The target was a DUF3158 family protein.

Target sequence: MNEFYKDEYANTLSSTDYQFAKQHLSLKGLLKPFKGKGEYEILLQEIESHLSRLENIAERLINDTRDKLPIKYLPFYLKKRRLSNGSVYLSWKYKKIVIVDGKTSRTEIEGKRLILDALEQNNLSHEDKNFIRQLEIDRLTLNFQMRVCIRIRHLINEMLPKFDELNTN

Starting binder sequence: SLSPEEREKTEIMITIAKNLAKENPQVRNEAYQLIDILYALLPSPSGKFTKAQRRKAKRLTREIFKKLGADGNPELKATEDYFMDFL

Structure prediction before any mutation:
């Protein structure tokens, strides 16, 4: 069995992570005929659990980029950003340092297209480019799944008070 | 091994060299060689360049900043001085 392939699966979104999401957040589960507030509260708990799992995966991707990315010549890193709605997403950043009057001046620049530019360069091996491609796929997948879960949570939270309005005891 | 201050400066120099390599194709090969020497210093038990490494790092630095036109650019000259003060 390919040792590097197993390591990539263990440190990114795995088939186990997808099976968990399929089991709990399927379209069938979301569109079933809910009979009361309690079933929405259970779905909310499942969403919260998956959001926690996605944040753990985000931290693993940041660490993998720092520790495993074969980019000693490339100044890119992944940064986690939390939006006011609680959503987490990962973006590529680029650190620039200049010397002004003998002192460092640091800026953080958006690395939005820099990964694609790196993949076009001849100074990286096929294996390195494939690893970078997989990281970018995982970043995009994580960001997408985070958006979906946050929006479902929002919808459930809007729905729950409406059930309260219907209850008279 | 490198002190915390020396480690930080080495990492800053690596970052600057990466910036130069990315932005200036004409010095990319020299910048990559300089980065390799700087990275070798990070795990070094002595925290010191060999005499050969130090000589090569100084030469590469001068070549890079000459090609970038540092003689006519105070910011580039200051950056070259930053490297040379450590080397």
């Amino acid at each position: 069995m390919n040792e590097f392939y197993k390591d990539e699966y263990a440190n990114t979104l795995s088939s186990t992570d997808y099976q968990f999401a399929k089991q709990h957040l399927s379209l069938k589960g979301l569109l079933k005929p809910f009979k009361g507030k309690g079933e929405y509260e259970i779905l909310l708990q499942e969403i919260e659990s998956h959001l926690s799992r996605l944040e753990n995966i985000a931290e693993r991707l940041i660490n993998d980029t720092r520790d495993k990315l074969p980019i000693k010549y490339l100044p890119f890193y992944l940064k986690k950003r939390r939006l006011s709605n609680g959503s987490v997403y990962l973006s590529w950043k680029y650190k620039k340092i200049v010397i002004v009057d003998g002192k460092t001046s640091r800026t953080e620049i958006e690395g939005k297209r820099l990964i694609l530019d790196a993949l076009e360069q001849n100074n990286l091996s096929h294996e390195d480019k494939n690893f970078i491609r997989q990281l970018e796929i995982d970043r995009l997948t994580l960001n997408f799944q985070m958006r979906v879960c946050i929006r479902i949570r929002h919808l459930i939270n809007e729905m729950l008070p409406k059930f309260d309005e219907l209850n008279t005891n | 091994s490198l002190s915390p201050e020396e480690r930080e400066k080495t990492e800053i120099m690596i970052t600057i060299a990466k910036n130069l390599a990315k932005e200036n194709p004409q010095v990319r090969n020299e910048a990559y060689q300089l980065i390799d020497i700087l990275y070798a210093l990070l795990p070094s038990p002595s925290g010191k360049f060999t005499k050969a490494q130090r000589r090569k790092a100084k030469r590469l630095t001068r070549e890079i900043f000459k090609k970038l036109g540092a003689d006519g650019n105070p910011e580039l000259k200051a950056t070259e001085d930053y490297f040379m003060d450590f080397l």

All structures and binding outcomes reported here were computed, not measured.

Trial 1 made the replacement Y39D in the starting design, the initial baseline. The binder's Tyr39, on helix 2, had rested against target Lys72 and hydrogen-bonded to its backbone. With Y39D, predicted binding suffered greatly. No reliable complex emerged, so the cause was uncertain, though a short acidic side chain probably could not reproduce the tyrosine's contacts. Tyr39 stayed.

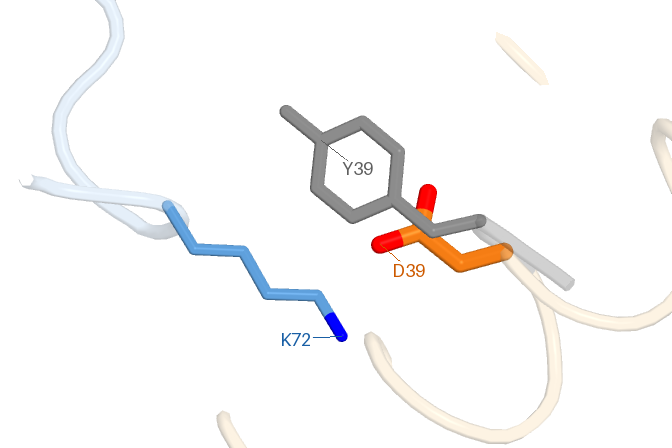
Y39D beside target Lys72, with the old side chain gray, the new one orange and target residues blue. Each close-up shows one of several predicted models, with close polar atoms joined by dashes; the description keeps to bonds found in a majority of the models.

Trial 2 examined E30D/K56E/D81N, on binder helices 2, 3 and 4, respectively. None of the original residues had lasting contact with the target. Predicted binding was enhanced. The new residues also made no consistent contact, so the interface offered no explanation and no single replacement could be credited. All three entered the baseline.

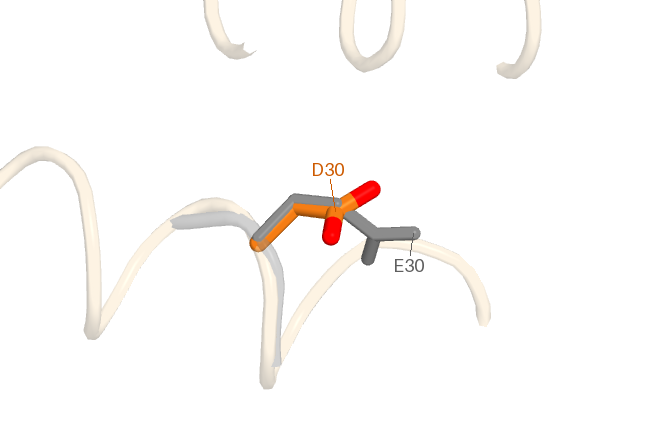
E30D, with the old binder laid onto the new pose and no target residue near enough to draw.

Trial 3 tested D36Q on helix 2. The binder's Asp36 had formed a salt bridge with target Lys72 and both touched and hydrogen-bonded to Tyr73. Set against the baseline, the variant was predicted to be a far weaker binder, and its placement on the target was uncertain. The longer, neutral glutamine may have lacked the geometry or charge that suited this site. Asp36 was retained.

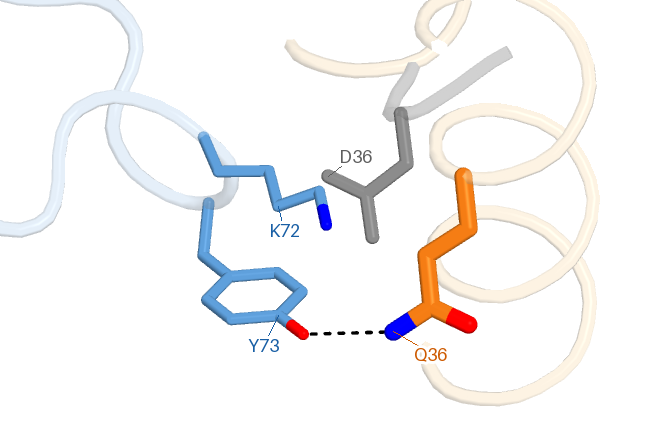
D36Q with target Lys72 and Tyr73.

Trial 4 combined T15V/T79Y. The binder's Thr15, on helix 1, had lain against target Lys95 and Ile97, and Thr79, on helix 4, against Ile99. Predicted binding suffered severely, with no dependable pose. A bulky tyrosine may have crowded the target's strand, or the hydroxyl at position 15 may have mattered, but the effects could not be separated. Neither replacement was kept.

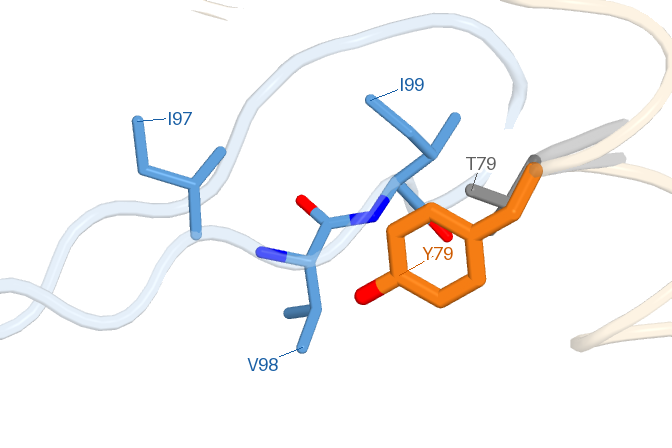
T79Y near target Ile97, Val98 and Ile99, with the variant laid onto the earlier design's pose.

Trial 5 examined I12L/K22R/Y32W. On the binder, Ile12 had contacted target Ile97, Thr104 and Arg106, Lys22 had met Pro75 and Tyr94, and Tyr32 had leaned on Tyr73. Modelled binding was greatly diminished. Leu12 lost Arg106, Arg22 lost Tyr94, and Trp32 kept Tyr73, while the binder's Tyr82 parted from target Thr104. Although each replacement preserved the general chemistry, their altered shapes together seemed to loosen the fit. The baseline stood.

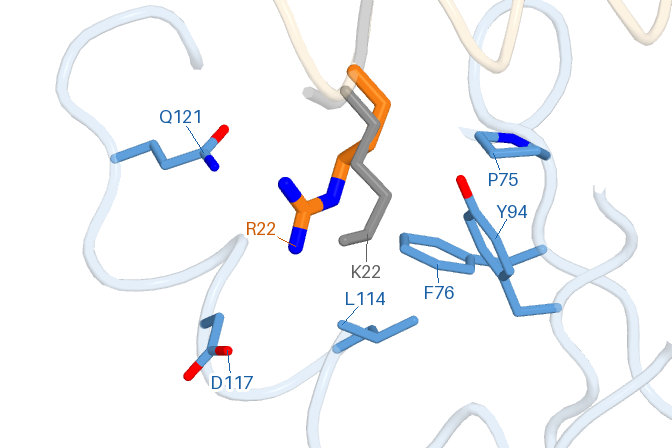
K22R amid target Pro75, Phe76, Tyr94, Leu114, Asp117 and Gln121.

Trial 6 tested K22W/E75Q. The binder's Lys22, on helix 1, had touched target Pro75 and Tyr94, whereas Glu75, on helix 4, only grazed Ile99. The variant was predicted to bind more strongly than the baseline. Trp22 nestled among target Leu74, Pro75, Phe76, Tyr94, Ala118, Gln121, Asn123 and Leu124, and formed a backbone hydrogen bond with Asn123. Gln75 merely brushed target Val98, Ile99 and Val100. Burial of the large ring in a mostly hydrophobic pocket was a plausible explanation, although this trial did not isolate it. Both replacements were carried forward.

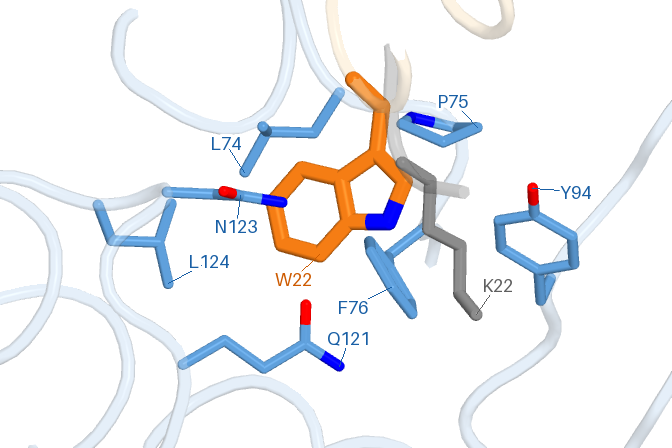
K22W with target Leu74, Pro75, Phe76, Tyr94, Gln121, Asn123 and Leu124.

Trial 7 introduced K18P/R28K/I35V. The binder's Lys18, on helix 1, had hydrogen-bonded to the backbone of target Lys72 and lain along Tyr73, Leu74 and Pro75. On helix 2, Arg28 had skimmed target Asn123 and Ile35 had met Tyr73. Predicted binding suffered. Pro18 retained only Tyr73, while Lys28 settled against Asn123 and Val35 kept Tyr73. The binder also lost the contacts of Glu8 and Ile12 with target Arg106, and Tyr39's hydrogen bond. Proline may have distorted helix 1, but the other replacements could have contributed. All were discarded.

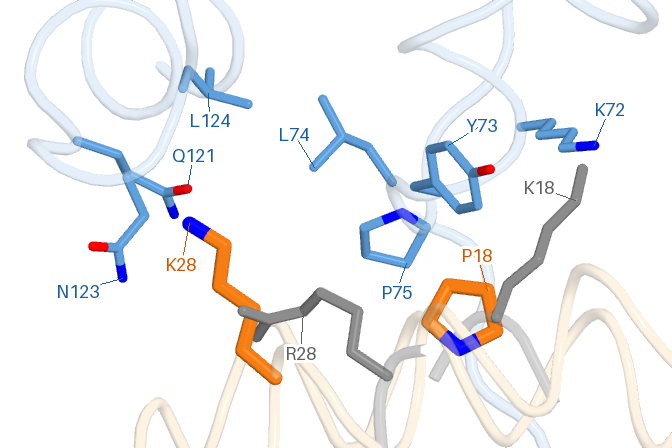
K18P/R28K with target Lys72 through Pro75, Gln121, Asn123 and Leu124.

Trial 8 examined K18F/Y32R, at two binder positions that had both touched target Tyr73, with Lys18 also reaching Lys72, Leu74 and Pro75. Computed binding was diminished. Phe18 added target Ile71 but lacked the backbone hydrogen bond, and Arg32 left Tyr73 for glancing contacts with Asn123, Leu124 and Asp128. Target Tyr73 now met the binder's Glu11 and Ile14 instead of Ile35. The binder's Asp36 lost its salt bridge, and Ile12 lost target Arg106. Rearranged packing around Tyr73 was a possible cause, and the pair was dropped.

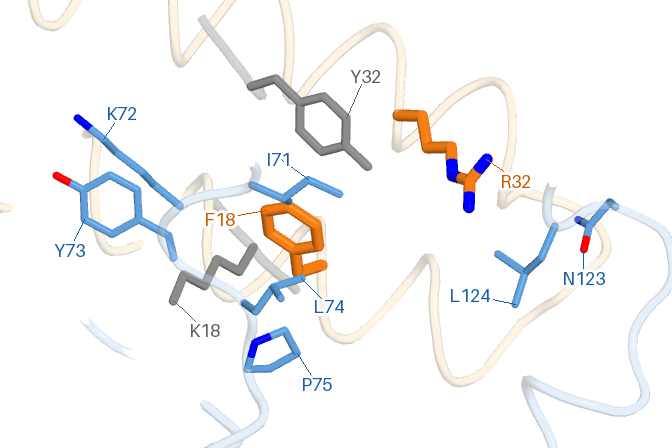
K18F/Y32R with target Ile71 through Pro75, Asn123 and Leu124.

Trial 9 tested K18L alone, again replacing the lysine that ran along target Lys72 through Pro75. The variant was predicted to bind about as well as the baseline. Leu18 kept target Tyr73, Leu74 and Pro75, although the backbone hydrogen bond disappeared, as did the salt bridge from the binder's Asp36 to target Lys72. This suggested that aliphatic packing was enough at position 18, and that Asp36 offered more than its salt bridge. Lys18 remained.

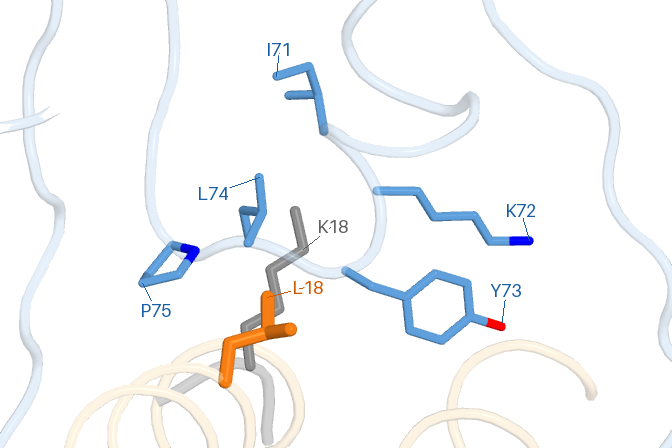
K18L alongside target Ile71 through Pro75.

Trial 10 made the replacement Y39R, removing the binder tyrosine that had touched target Lys72 and bonded to its backbone. Predicted binding improved. Arg39 reached target Asp67, lying against it and forming a salt bridge, while the binder's Lys18 gave up its hydrogen bond to target Lys72. A long, positive side chain appeared to suit this acidic neighbor, which might also have repelled the aspartate in trial 1. Y39R joined the baseline.

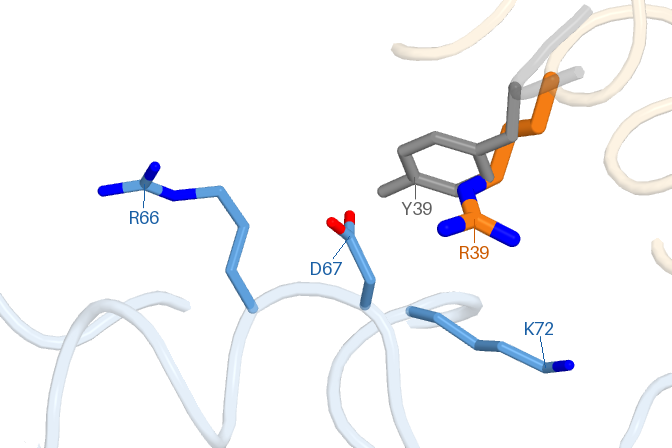
Y39R with target Arg66, Asp67 and Lys72.

Trial 11 examined W22V. In the baseline, the binder's Trp22 had contacted target Leu74, Pro75, Phe76, Ala118 and Leu124. Modelled binding was diminished. Val22 reached only Pro75. The binder's Arg28 and Tyr32 gained contacts around target Gln121 and Asn123, but Arg39 lost Asp67 and Ile12 lost Arg106. Valine was probably too small to fill the pocket, and Trp22 was kept.

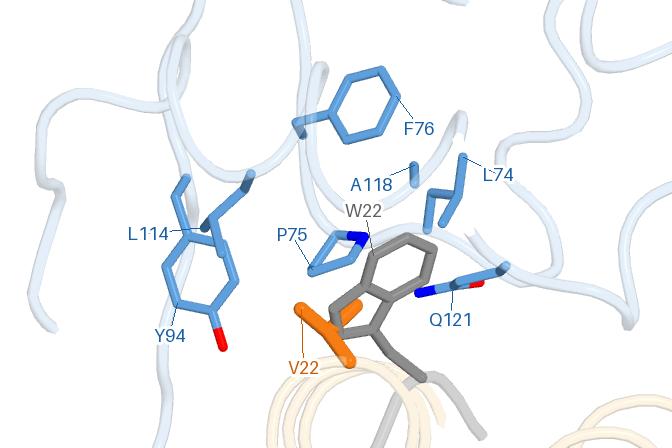
W22V amid target Leu74, Pro75, Phe76, Tyr94, Leu114, Ala118 and Gln121.

Trial 12 tested T15Q, where the binder's threonine had rested on target Lys95 and Ile97. The variant was predicted to be roughly equivalent to the baseline. Gln15 preserved both contacts and added a hydrogen bond to the backbone of Lys95, while the binder's Asp36 came near the similarly charged target Asp7. That repulsion, or the cost of ordering a flexible side chain, may have offset the new bond. Thr15 stayed.

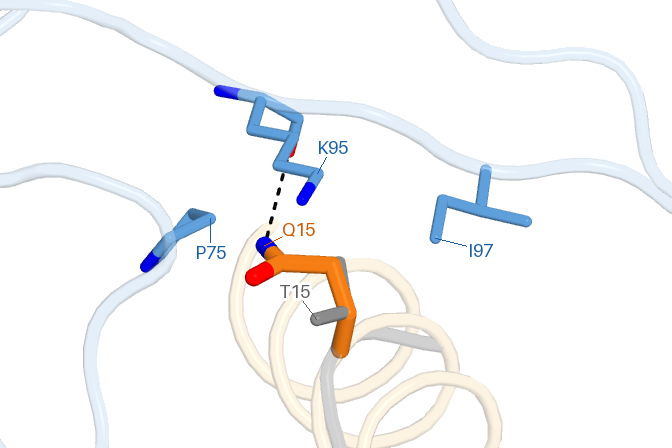
T15Q near target Pro75, Lys95 and Ile97.

Trial 13 introduced W22K, returning the original lysine to the binder position that faced target Leu74, Pro75, Phe76, Ala118 and Leu124. Predicted binding suffered greatly, and no trustworthy pose was found. Lysine presumably filled the hydrophobic pocket less well than tryptophan. Earlier designs had nevertheless docked with Lys22, so the size of the loss was unexplained and may have depended on the intervening replacements. The baseline was unchanged.

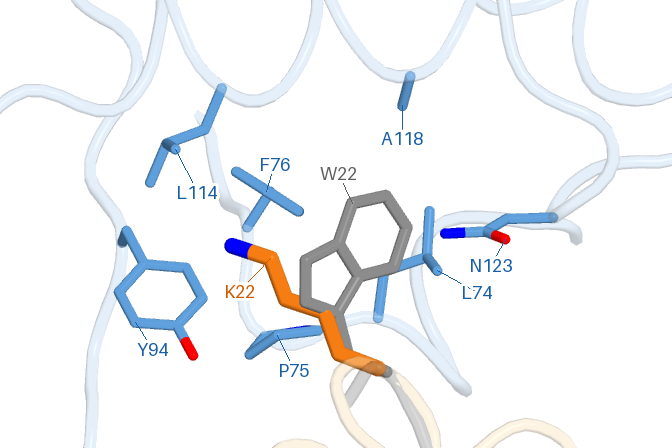
W22K near target Leu74, Pro75, Phe76, Tyr94, Leu114, Ala118 and Asn123, with the variant laid onto the earlier design's pose.

Trial 14 examined N19I/R39Q. The binder's Asn19, on helix 1, had hydrogen-bonded to the backbone of target Lys95 and Ile97 and touched Lys96, while Arg39 had paired with Asp67. Computed binding was diminished. Ile19 touched target Pro75 and Lys96 without those hydrogen bonds, and Gln39 only brushed Lys72. The binder's Glu23 lost its salt bridge to target Lys96, although Gln75 gained a hydrogen bond to the backbone of Ile99. Lost polar pairings at either site could have been responsible, and neither replacement was adopted.

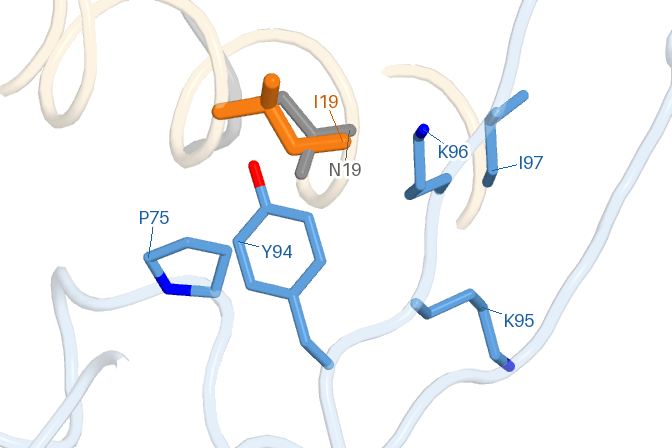
N19I with target Pro75 and Tyr94 through Ile97.

Trial 15 tested W22M, replacing the binder's ring that had spanned target Leu74, Pro75, Phe76, Ala118 and Leu124. The variant was predicted to be a weaker binder than the baseline. Met22 kept Phe76 and Ala118 but otherwise shifted to Tyr94, Leu114 and Asp117. The binder's Asn19 gained a hydrogen bond to target Tyr94, while Arg39 lost Asp67 and Ile12 lost Arg106. A hydrophobic chain apparently could not substitute for the broad, rigid ring, so Trp22 remained.

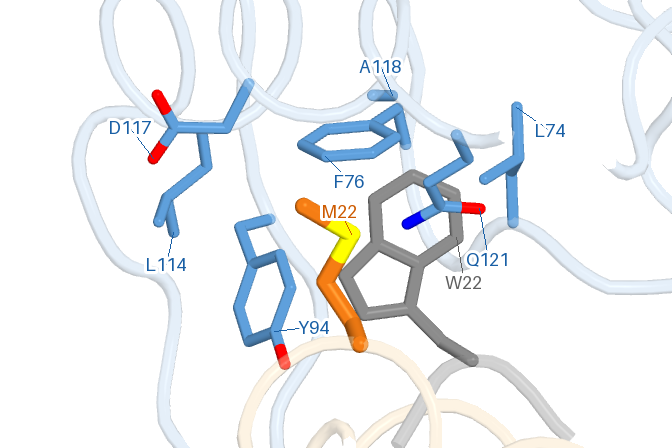
W22M amid target Leu74, Phe76, Tyr94, Leu114, Asp117, Ala118 and Gln121.

The best design was that of trial 10, carrying K22W/E30D/Y39R/K56E/E75Q/D81N. It had a confidently modelled interface and was predicted to bind far better than the starting design.

Final binder sequence: SLSPEEREKTEIMITIAKNLAWENPQVRNDAYQLIDILRALLPSPSGKFTKAQRREAKRLTREIFKKLGADGNPQLKATENYFMDFL

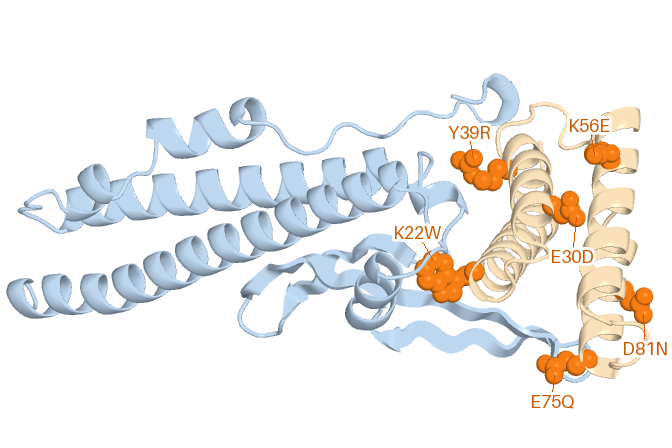
The final complex, with the target pale blue, the binder pale orange and side chains that differ from the start as orange spheres.

The predictions favored a large aromatic side chain at binder position 22, with tryptophan filling the pocket of target Leu74, Pro75, Phe76, Ala118 and Leu124. They also favored arginine at 39, opposite target Asp67, and aspartate at 36, hydrogen-bonded to target Tyr73. Position 18 accepted lysine or leucine, and position 15 threonine or glutamine.

Other contacts were tested only in combination or not at all. The binder's Tyr32 and Ile35 flanked target Tyr73, and Asn19 bonded to the backbone of the target's strand. The binder's Ile12, Ile16, Thr79 and Tyr82 covered target Ile97, Ile99 and Thr104, while Glu8 and Glu23 paired with target Arg106 and Lys96, respectively.

The predictions disfavored valine, methionine or lysine in place of the binder's Trp22, aspartate at 39, and glutamine at 36. With less certainty, because other replacements accompanied them, they also argued against proline at 18, isoleucine at 19, arginine at 32 and tyrosine at 79.